# Fitting a nanobody to a charged helix

How does a binder grip a surface where acids, bases and greasy side chains sit shoulder to shoulder? Burying a charge costs it its water, and a side chain that attracts one neighbour may repel the next. That is the problem posed by a helix and nearby loop on an AsnC family protein from Pelagimonas varians.

The target sequence: MTCLFVQIQCRPGTTYKVADEIALREFHSELYSTSGQYELLMKLYVPEDEDVGKYINAKLMDIDGIERTFTTLTFKAF

The starting nanobody: QVQLVESGGGLVQPGGRLRLSCAASGFTFSRASMQWYRQSPGTERELVAAIYTALNLLDYGDSVKGRFTISRDNAKTTVYLEMNSLKPEDTATYYCSAWFRRTDYWGRGTQVTVSS

The predicted pose of the binder on its target:
Amino acid sequence: MTCLFVQIQCRPGTTYKVADEIALREFHSELYSTSGQYELLMKLYVPEDEDVGKYINAKLMDIDGIERTFTTLTFKAF
Amino acid sequence: QVQLVESGGGLVQPGGRLRLSCAASGFTFSRASMQWYRQSPGTERELVAAIYTALNLLDYGDSVKGRFTISRDNAKTTVYLEMNSLKPEDTATYYCSAWFRRTDYWGRGTQVTVSS
Repeated sequence: MTCLFVQIQCRPGTTYKVADEIALREFHSELYSTSGQYELLMKLYVPEDEDVGKYINAKLMDIDGIERTFTTLTFKAF
Repeated sequence: QVQLVESGGGLVQPGGRLRLSCAASGFTFSRASMQWYRQSPGTERELVAAIYTALNLLDYGDSVKGRFTISRDNAKTTVYLEMNSLKPEDTATYYCSAWFRRTDYWGRGTQVTVSS
């Protein structure tokens, strides 16, 4: 399993609705609201043999309010 | 079909209290997120209170925090808004909303008027 962090930018007024939908889908490990350019930070694990971009798009499919995402891959935990 | 029916609005004096109800049907109520919005003439609809069910989180607009309380009764498929210490600024049409399966559903609204 590969650990990923995804920052999620939400349309104004939709952040909690987006977070609530992600929570309902139960694929994330951790989910936070954050300051800065993005409203949410999500931690999740992806199978080693999956296309990361395709996997993330499928998991977030059809959630109204997401404007963009930024995915950070990790290589080694310390 | 989804239905949301608000009730409990009316005329009340400043400092008074009201309890709004929203009877819901046509969807899995216990899994939906429920909200109250309000709108005064010439303004945009604003969030008053929300239950975000999957997050297990309540949220309130800044102007009503500490005065209003949102709650739900799953057995009666009803969401409530307890409104205390009412002010003239709270005068608006209050709408019940449900968020379920990526869709917002809206009631017809109930009028609340706070005036002498």

Residues are numbered sequentially along each chain, without an antibody numbering scheme. Every structure here is modelled, and every verdict on binding is a prediction from the modelled interface, not a measurement.

The target helix presents Y16, K17, A19, D20, E21, A23, L24 and R25, and the loop adds D62, I63 and D64. All mutations are in the nanobody. Each mutant is built from and compared with the template, the best design so far.

## 1. What does S33N/Y52M/L55Y do?

This mutant is predicted to be harmful, and it finds no reliable placement on the target. In the template, S33 in CDR1 hydrogen-bonds to target D20. In CDR2, Y52 lies against target Y16, K17 and D20, while L55 touches A19 and D20. All three mutations alter the surroundings of one aspartate, so the blame cannot be divided.

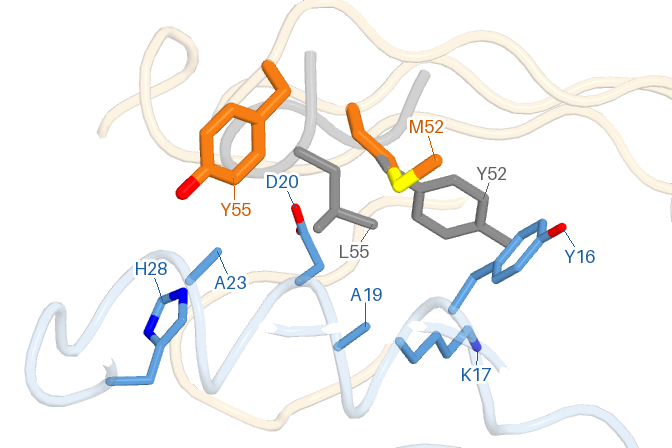
L55Y and Y52M laid onto the template's pose near target Y16, K17 and D20, with old side chains gray, new ones orange and target residues blue. Each close-up shows one of several predicted models, with close polar atoms joined by dashes; the description keeps to bonds found in a majority of the models.

## 2. How does S33D fare?

S33D is predicted to be harmful, leaving the binding geometry uncertain. The serine hydroxyl can donate a hydrogen bond to target D20. Aspartate normally cannot, and it probably brings a repelling negative charge up to that carboxylate.

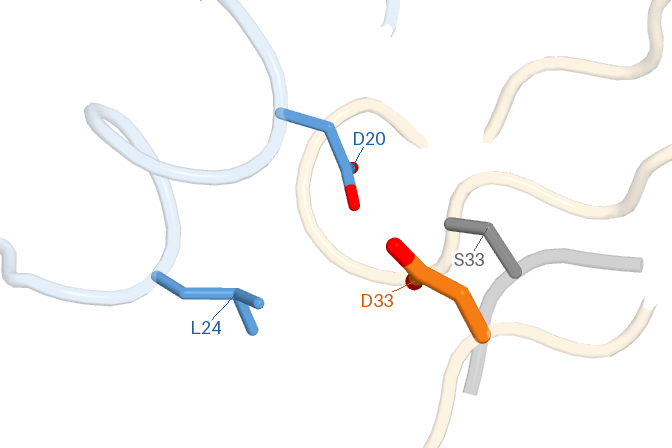
S33D beside target D20 and L24.

## 3. What about S33T/L57R/R102N?

The combination is predicted to be harmful, with no dependable model of the complex. Threonine keeps a hydroxyl at position 33, but CDR2 gives up the leucine that touches target Y16. CDR3 loses the arginine that forms a salt bridge with target D62, albeit near the like-charged R25. Any of these could matter.

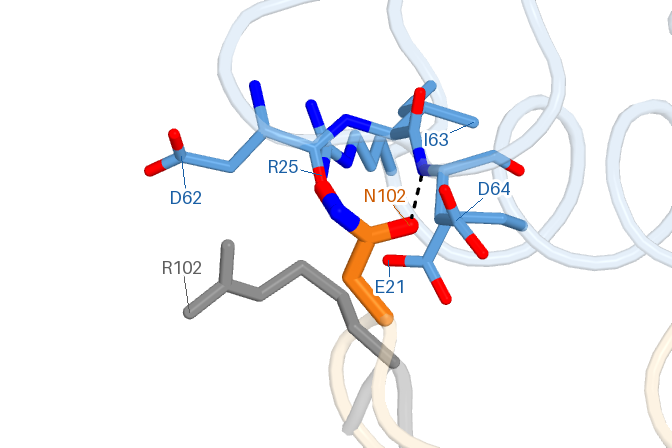
R102N near target R25, D62 and D64.

## 4. What comes of T53I/W99E?

The pair is predicted to be helpful and becomes the template. In CDR3, W99 rests against target K17; E99 forms a salt bridge with it and touches E21 and L24, though it sits close to the acids D20 and E21. In CDR2, T53 only grazes target D20, and I53 grazes L24 as well.

Nearby, binder L55 gains contact with target Y16 and binder R102 with R25, while binder A54 stops leaning on D20. Neither mutation can claim the gain alone.

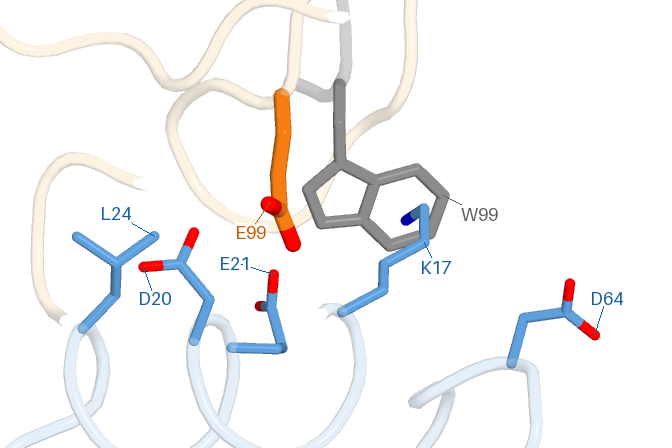
W99E among target K17, D20, E21 and L24.

## 5. Where does S33K/A54Y lead?

It is predicted to be very harmful, and no convincing complex emerges. Lysine could in principle pair with target D20, but it is much longer than the serine bonded there. Tyrosine likewise needs far more room than A54, which sits against target A23 and L24. Crowding is a plausible cause.

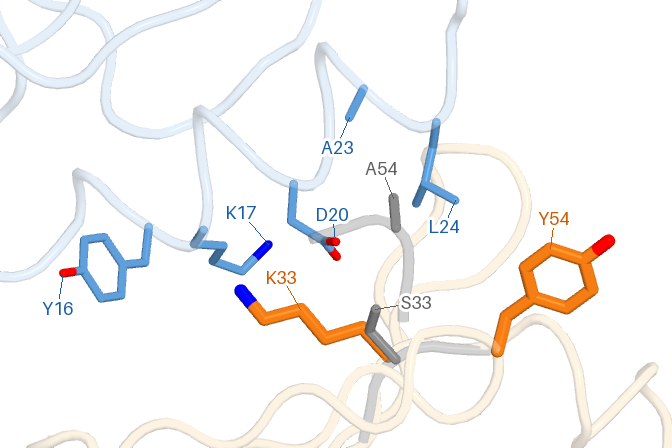
A54Y and S33K laid onto the template's pose near target D20, A23 and L24.

## 6. What happens with A54G?

A54G is predicted to be helpful and is carried forward. Losing the methyl group removes contact with target A23 and L24, but the backbone hydrogen bond to D20 survives, and binder I53 now settles against L24. Glycine may let CDR2 fit the helix more closely, with the larger isoleucine taking over the hydrophobic contact.

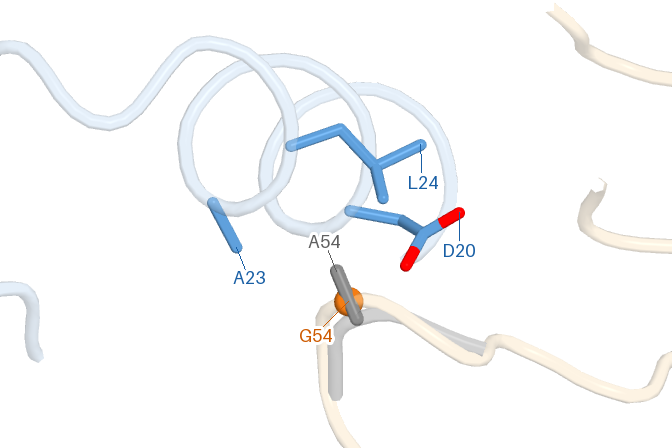
A54G beside target D20, A23 and L24.

## 7. What is the effect of Y52Q/L55F?

These mutations are predicted to be strongly harmful, and the nanobody's position becomes unclear. Glutamine lacks the broad ring that Y52 lays against target Y16, K17 and D20. Phenylalanine changes the shape of L55, which now meets target Y16, A19 and D20. Moving an aromatic ring along CDR2 apparently does not preserve the fit.

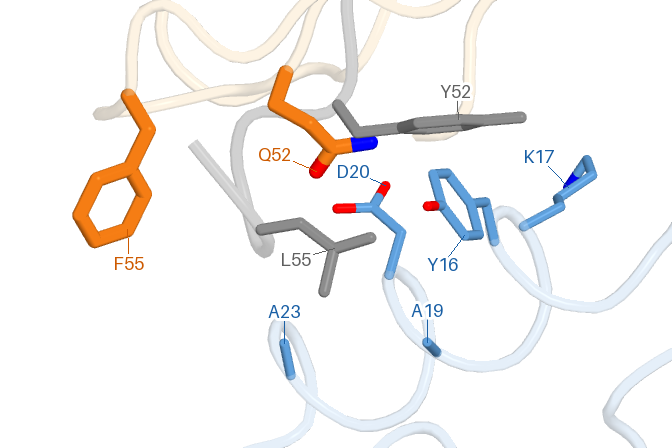
Y52Q and L55F laid onto the template's pose near target Y16, K17, A19 and D20.

## 8. How does Q35Y/Y52R turn out?

The mutant is predicted to be very harmful, without a trustworthy pose to inspect. Q35 in CDR1 only brushes target K17, and tyrosine adds bulk there. Arginine at 52 might attract target D20, but it also replaces a ring next to K17 with a like charge.

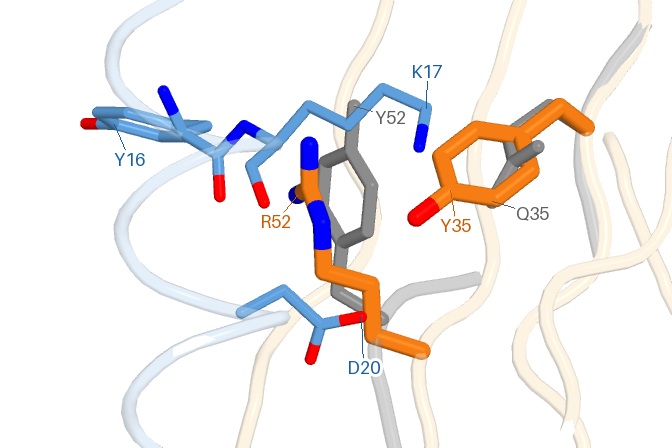
Y52R and Q35Y laid onto the template's pose near target Y16, K17 and D20.

## 9. And Y52D/I53L?

This pair is predicted to be severely harmful and yields no settled complex. Aspartate removes the ring at 52 and puts an acid near target D20, which seems the more drastic change. Leucine keeps position 53 hydrophobic, though its different branching could disturb the contact with target L24.

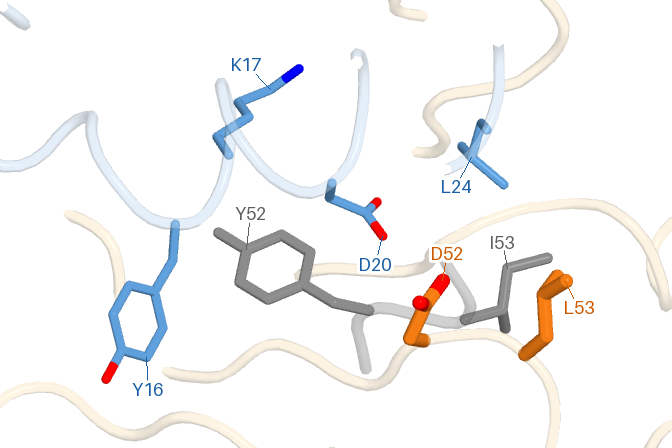
Y52D and I53L laid onto the template's pose near target Y16, K17, D20 and L24.

## 10. What does S33R/Y52R/E99Q bring?

The set is predicted to be highly harmful, and its placement is unresolved. Glutamine removes the charge that E99 holds near target D20 and E21. Any relief may be outweighed by two long arginines replacing the hydroxyl and ring that meet D20.

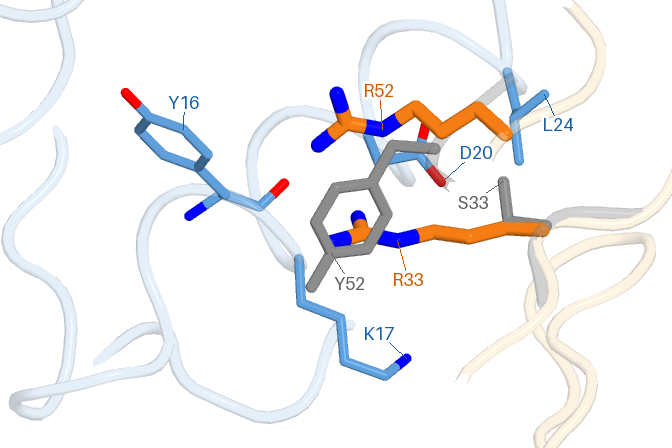
Y52R and S33R laid onto the template's pose near target Y16, K17 and D20.

## 11. What follows from E99W/R101K/R102G?

This CDR3 mutant is predicted to be very helpful and takes over as the template. It removes both the glutamate near target D20 and E21 and the arginine against target R25. The restored W99 hydrogen-bonds to the backbone of target K17 and nestles against K17, E21, I63 and D64, a much broader seat than it had at the start. G102 makes a backbone-to-backbone hydrogen bond with target D64. K101 skims target E21, R25 and D62, where R101 had no lasting contact.

Elsewhere, framework Y37 gains a hydrogen bond to target K17, and the I53 backbone gains one to D20, although binder D104 now lies near the like-charged target D64. Glycine may make room for the tryptophan to seat, but the credit belongs to the set.

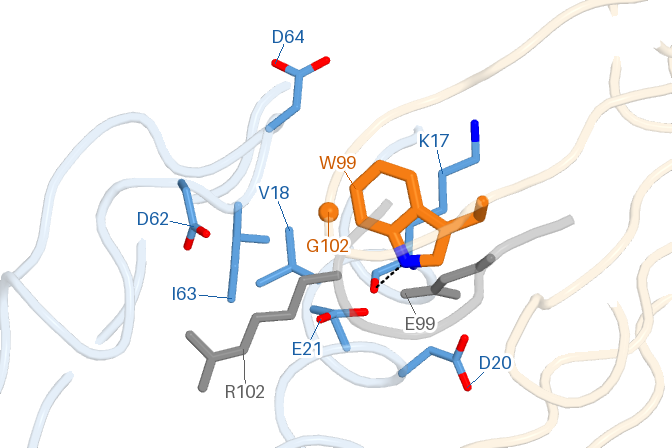
E99W and R102G near target K17, E21, I63 and D64.

## 12. What does G102S change?

G102S is predicted to be very harmful. Serine hydrogen-bonds to target R25 and touches I63, but the backbone bond to D64 disappears, and binder W99 loses contact with E21 and I63. Even a small side chain seems to disturb the close fit of CDR3 against the target loop.

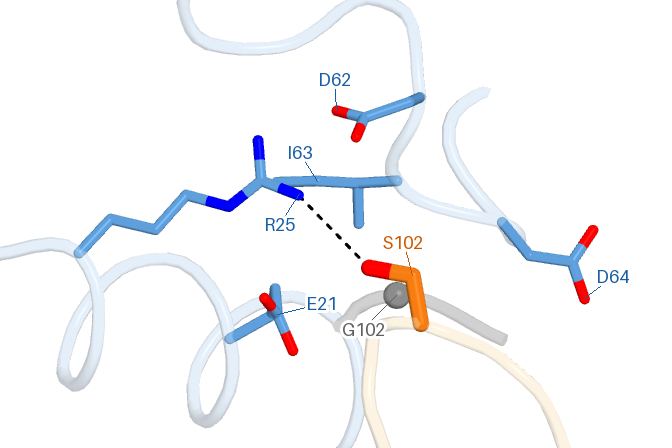
G102S near target R25, I63 and D64.

## 13. How does Y52H compare?

Histidine here is predicted to be harmful. It still touches target Y16 and D20 but no longer K17. Binder D104 also moves away from target D64, which evidently does not compensate. The smaller, more polar ring probably covers this patch less well than tyrosine.

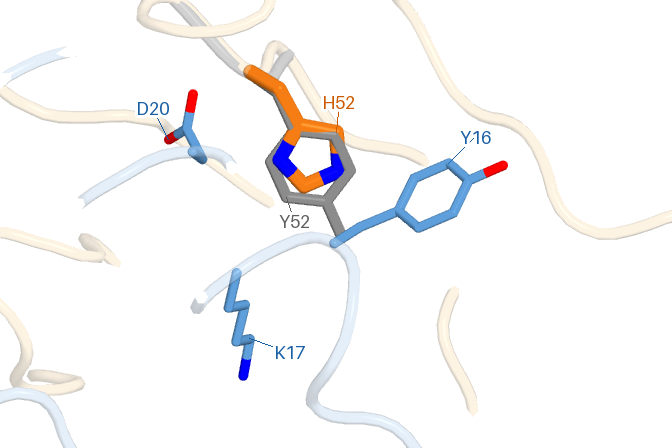
Y52H beside target Y16, K17 and D20.

## 14. What results from S33T/G54Y/L55F?

Together they are predicted to be strongly harmful. T33 keeps the hydrogen bond to target D20, as do the backbones at 54 and 55. Y54 adds contact with target D20, A23 and L24, while F55 trades Y16 for A23.

The losses show up in their neighbours: binder Y52 leaves D20, I53 loses its backbone bond to D20, and L57 leaves Y16. The added rings appear to win their own contacts by displacing the rest of CDR2.

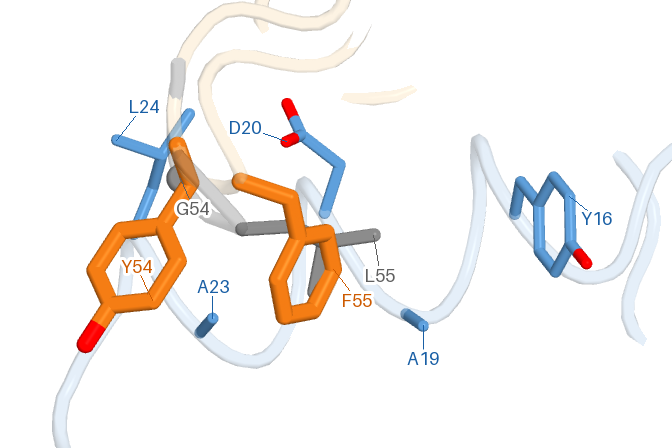
L55F and G54Y along target Y16, A19, D20, A23 and L24.

## 15. What about R31I/G102N?

The outcome is predicted to be very harmful. R31 in CDR1 only grazes target L24, and I31 makes no persistent contact. N102 hydrogen-bonds to the backbone of target D62 and D64 and touches I63, replacing glycine's backbone-to-backbone bond. Meanwhile binder W99 loses its bond to target K17, and I53 lets go of both D20 and L24. The G102S result makes the added side chain at 102 the likelier cause.

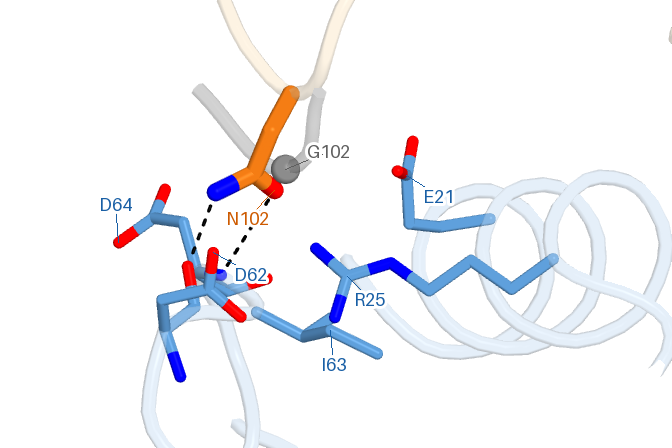
G102N near target D62, I63 and D64.

## 16. What does D104T do?

D104T is predicted to be harmless, with no clear gain, so the template stays. D104 in CDR3 forms a salt bridge with target K17 but sits near the acid D64. Threonine keeps a hydrogen bond to K17 and carries no charge, so the lost attraction and lost repulsion may roughly cancel.

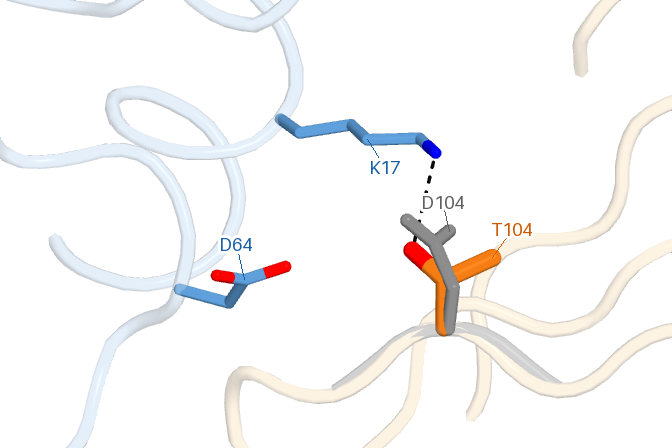
D104T with target K17 and D64.

## 17. How does Y52I/G54Q/D104G fare?

This mutant is predicted to be severely harmful, and no credible binding arrangement is found. It removes the ring at 52, adds a side chain at 54 close to the helix, and leaves position 104 with no side chain to bond to target K17. Their separate costs are unknown.

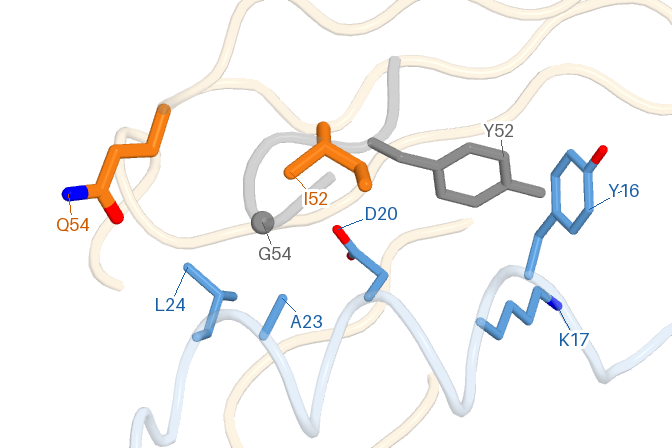
Y52I and G54Q laid onto the template's pose near target Y16, K17, D20 and L24.

## 18. What comes of S33Y/G54M?

The double mutant is predicted to be highly harmful, with its position on the target left in doubt. S33 and G54 both hydrogen-bond to target D20, through side chain and backbone respectively. Large replacements probably keep the nanobody from approaching closely enough to make those bonds.

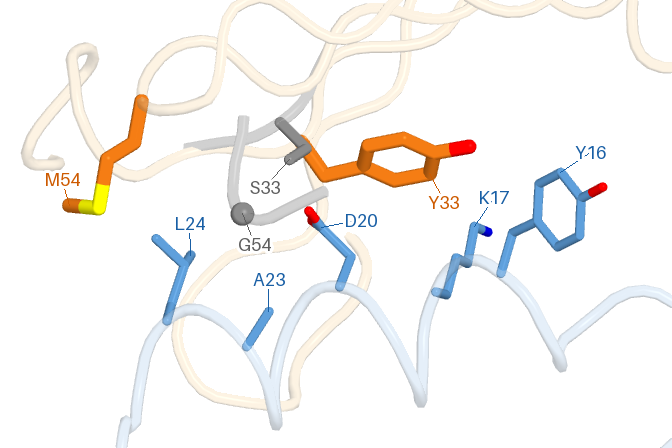
G54M and S33Y laid onto the template's pose near target D20, A23 and L24.

## 19. What happens with R31M?

R31M is predicted to be harmless, leaving things about level, and is not adopted. Methionine brushes target L24 just as arginine does. This position seems to lie at the rim, where its charge matters little.

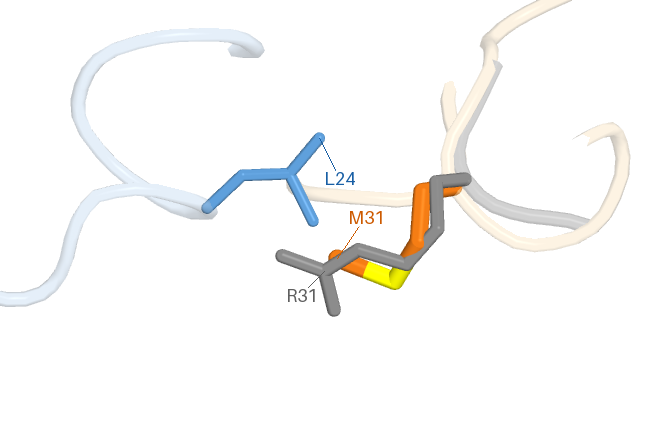
R31M near target L24.

## What this target wants

The best design comes from mutant 11 and differs from the start by T53I/A54G/R101K/R102G. Its interface is modelled with confidence, and it is predicted to bind far better than the starting nanobody.

Its sequence: QVQLVESGGGLVQPGGRLRLSCAASGFTFSRASMQWYRQSPGTERELVAAIYIGLNLLDYGDSVKGRFTISRDNAKTTVYLEMNSLKPEDTATYYCSAWFKGTDYWGRGTQVTVSS

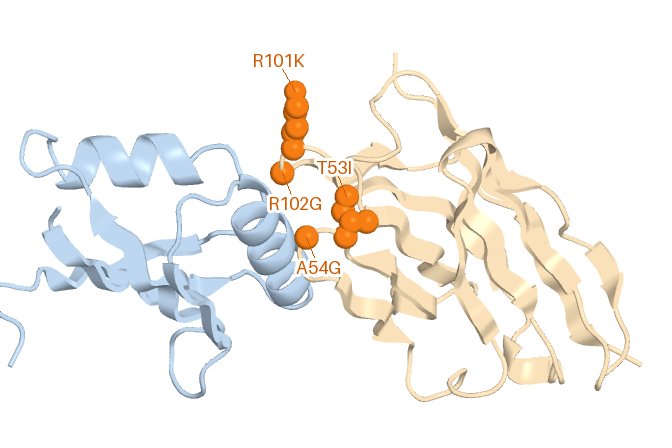
The final complex, with the target pale blue, the nanobody pale orange and the side chains that differ from the start as orange spheres.

The predictions favor surrounding target D20 with neutral hydrogen-bond donors: the small hydroxyl side chain of binder S33 and the backbone of I53, G54 and L55. Around these they favor tyrosine at 52, spanning target Y16, K17 and D20, and aliphatic side chains, with I53 against target L24 and L55 and L57 against Y16. Binder D59 also rests on Y16.

In CDR3, the favored arrangement has tryptophan at 99 between helix and loop, and glycine at 102 bonding to the backbone of target D64. Target K17 takes polar partners from binder Y37 and position 104, where aspartate and threonine do about equally well. Position 31 accepts arginine or methionine.

The predictions argue against an acid or a bulky residue at 33, replacing Y52, extra bulk at 54 and 55, and giving up glycine at 102, though several of these changes appear only in combination. Above all, they disfavor a new contact that comes at the expense of its neighbours' fit.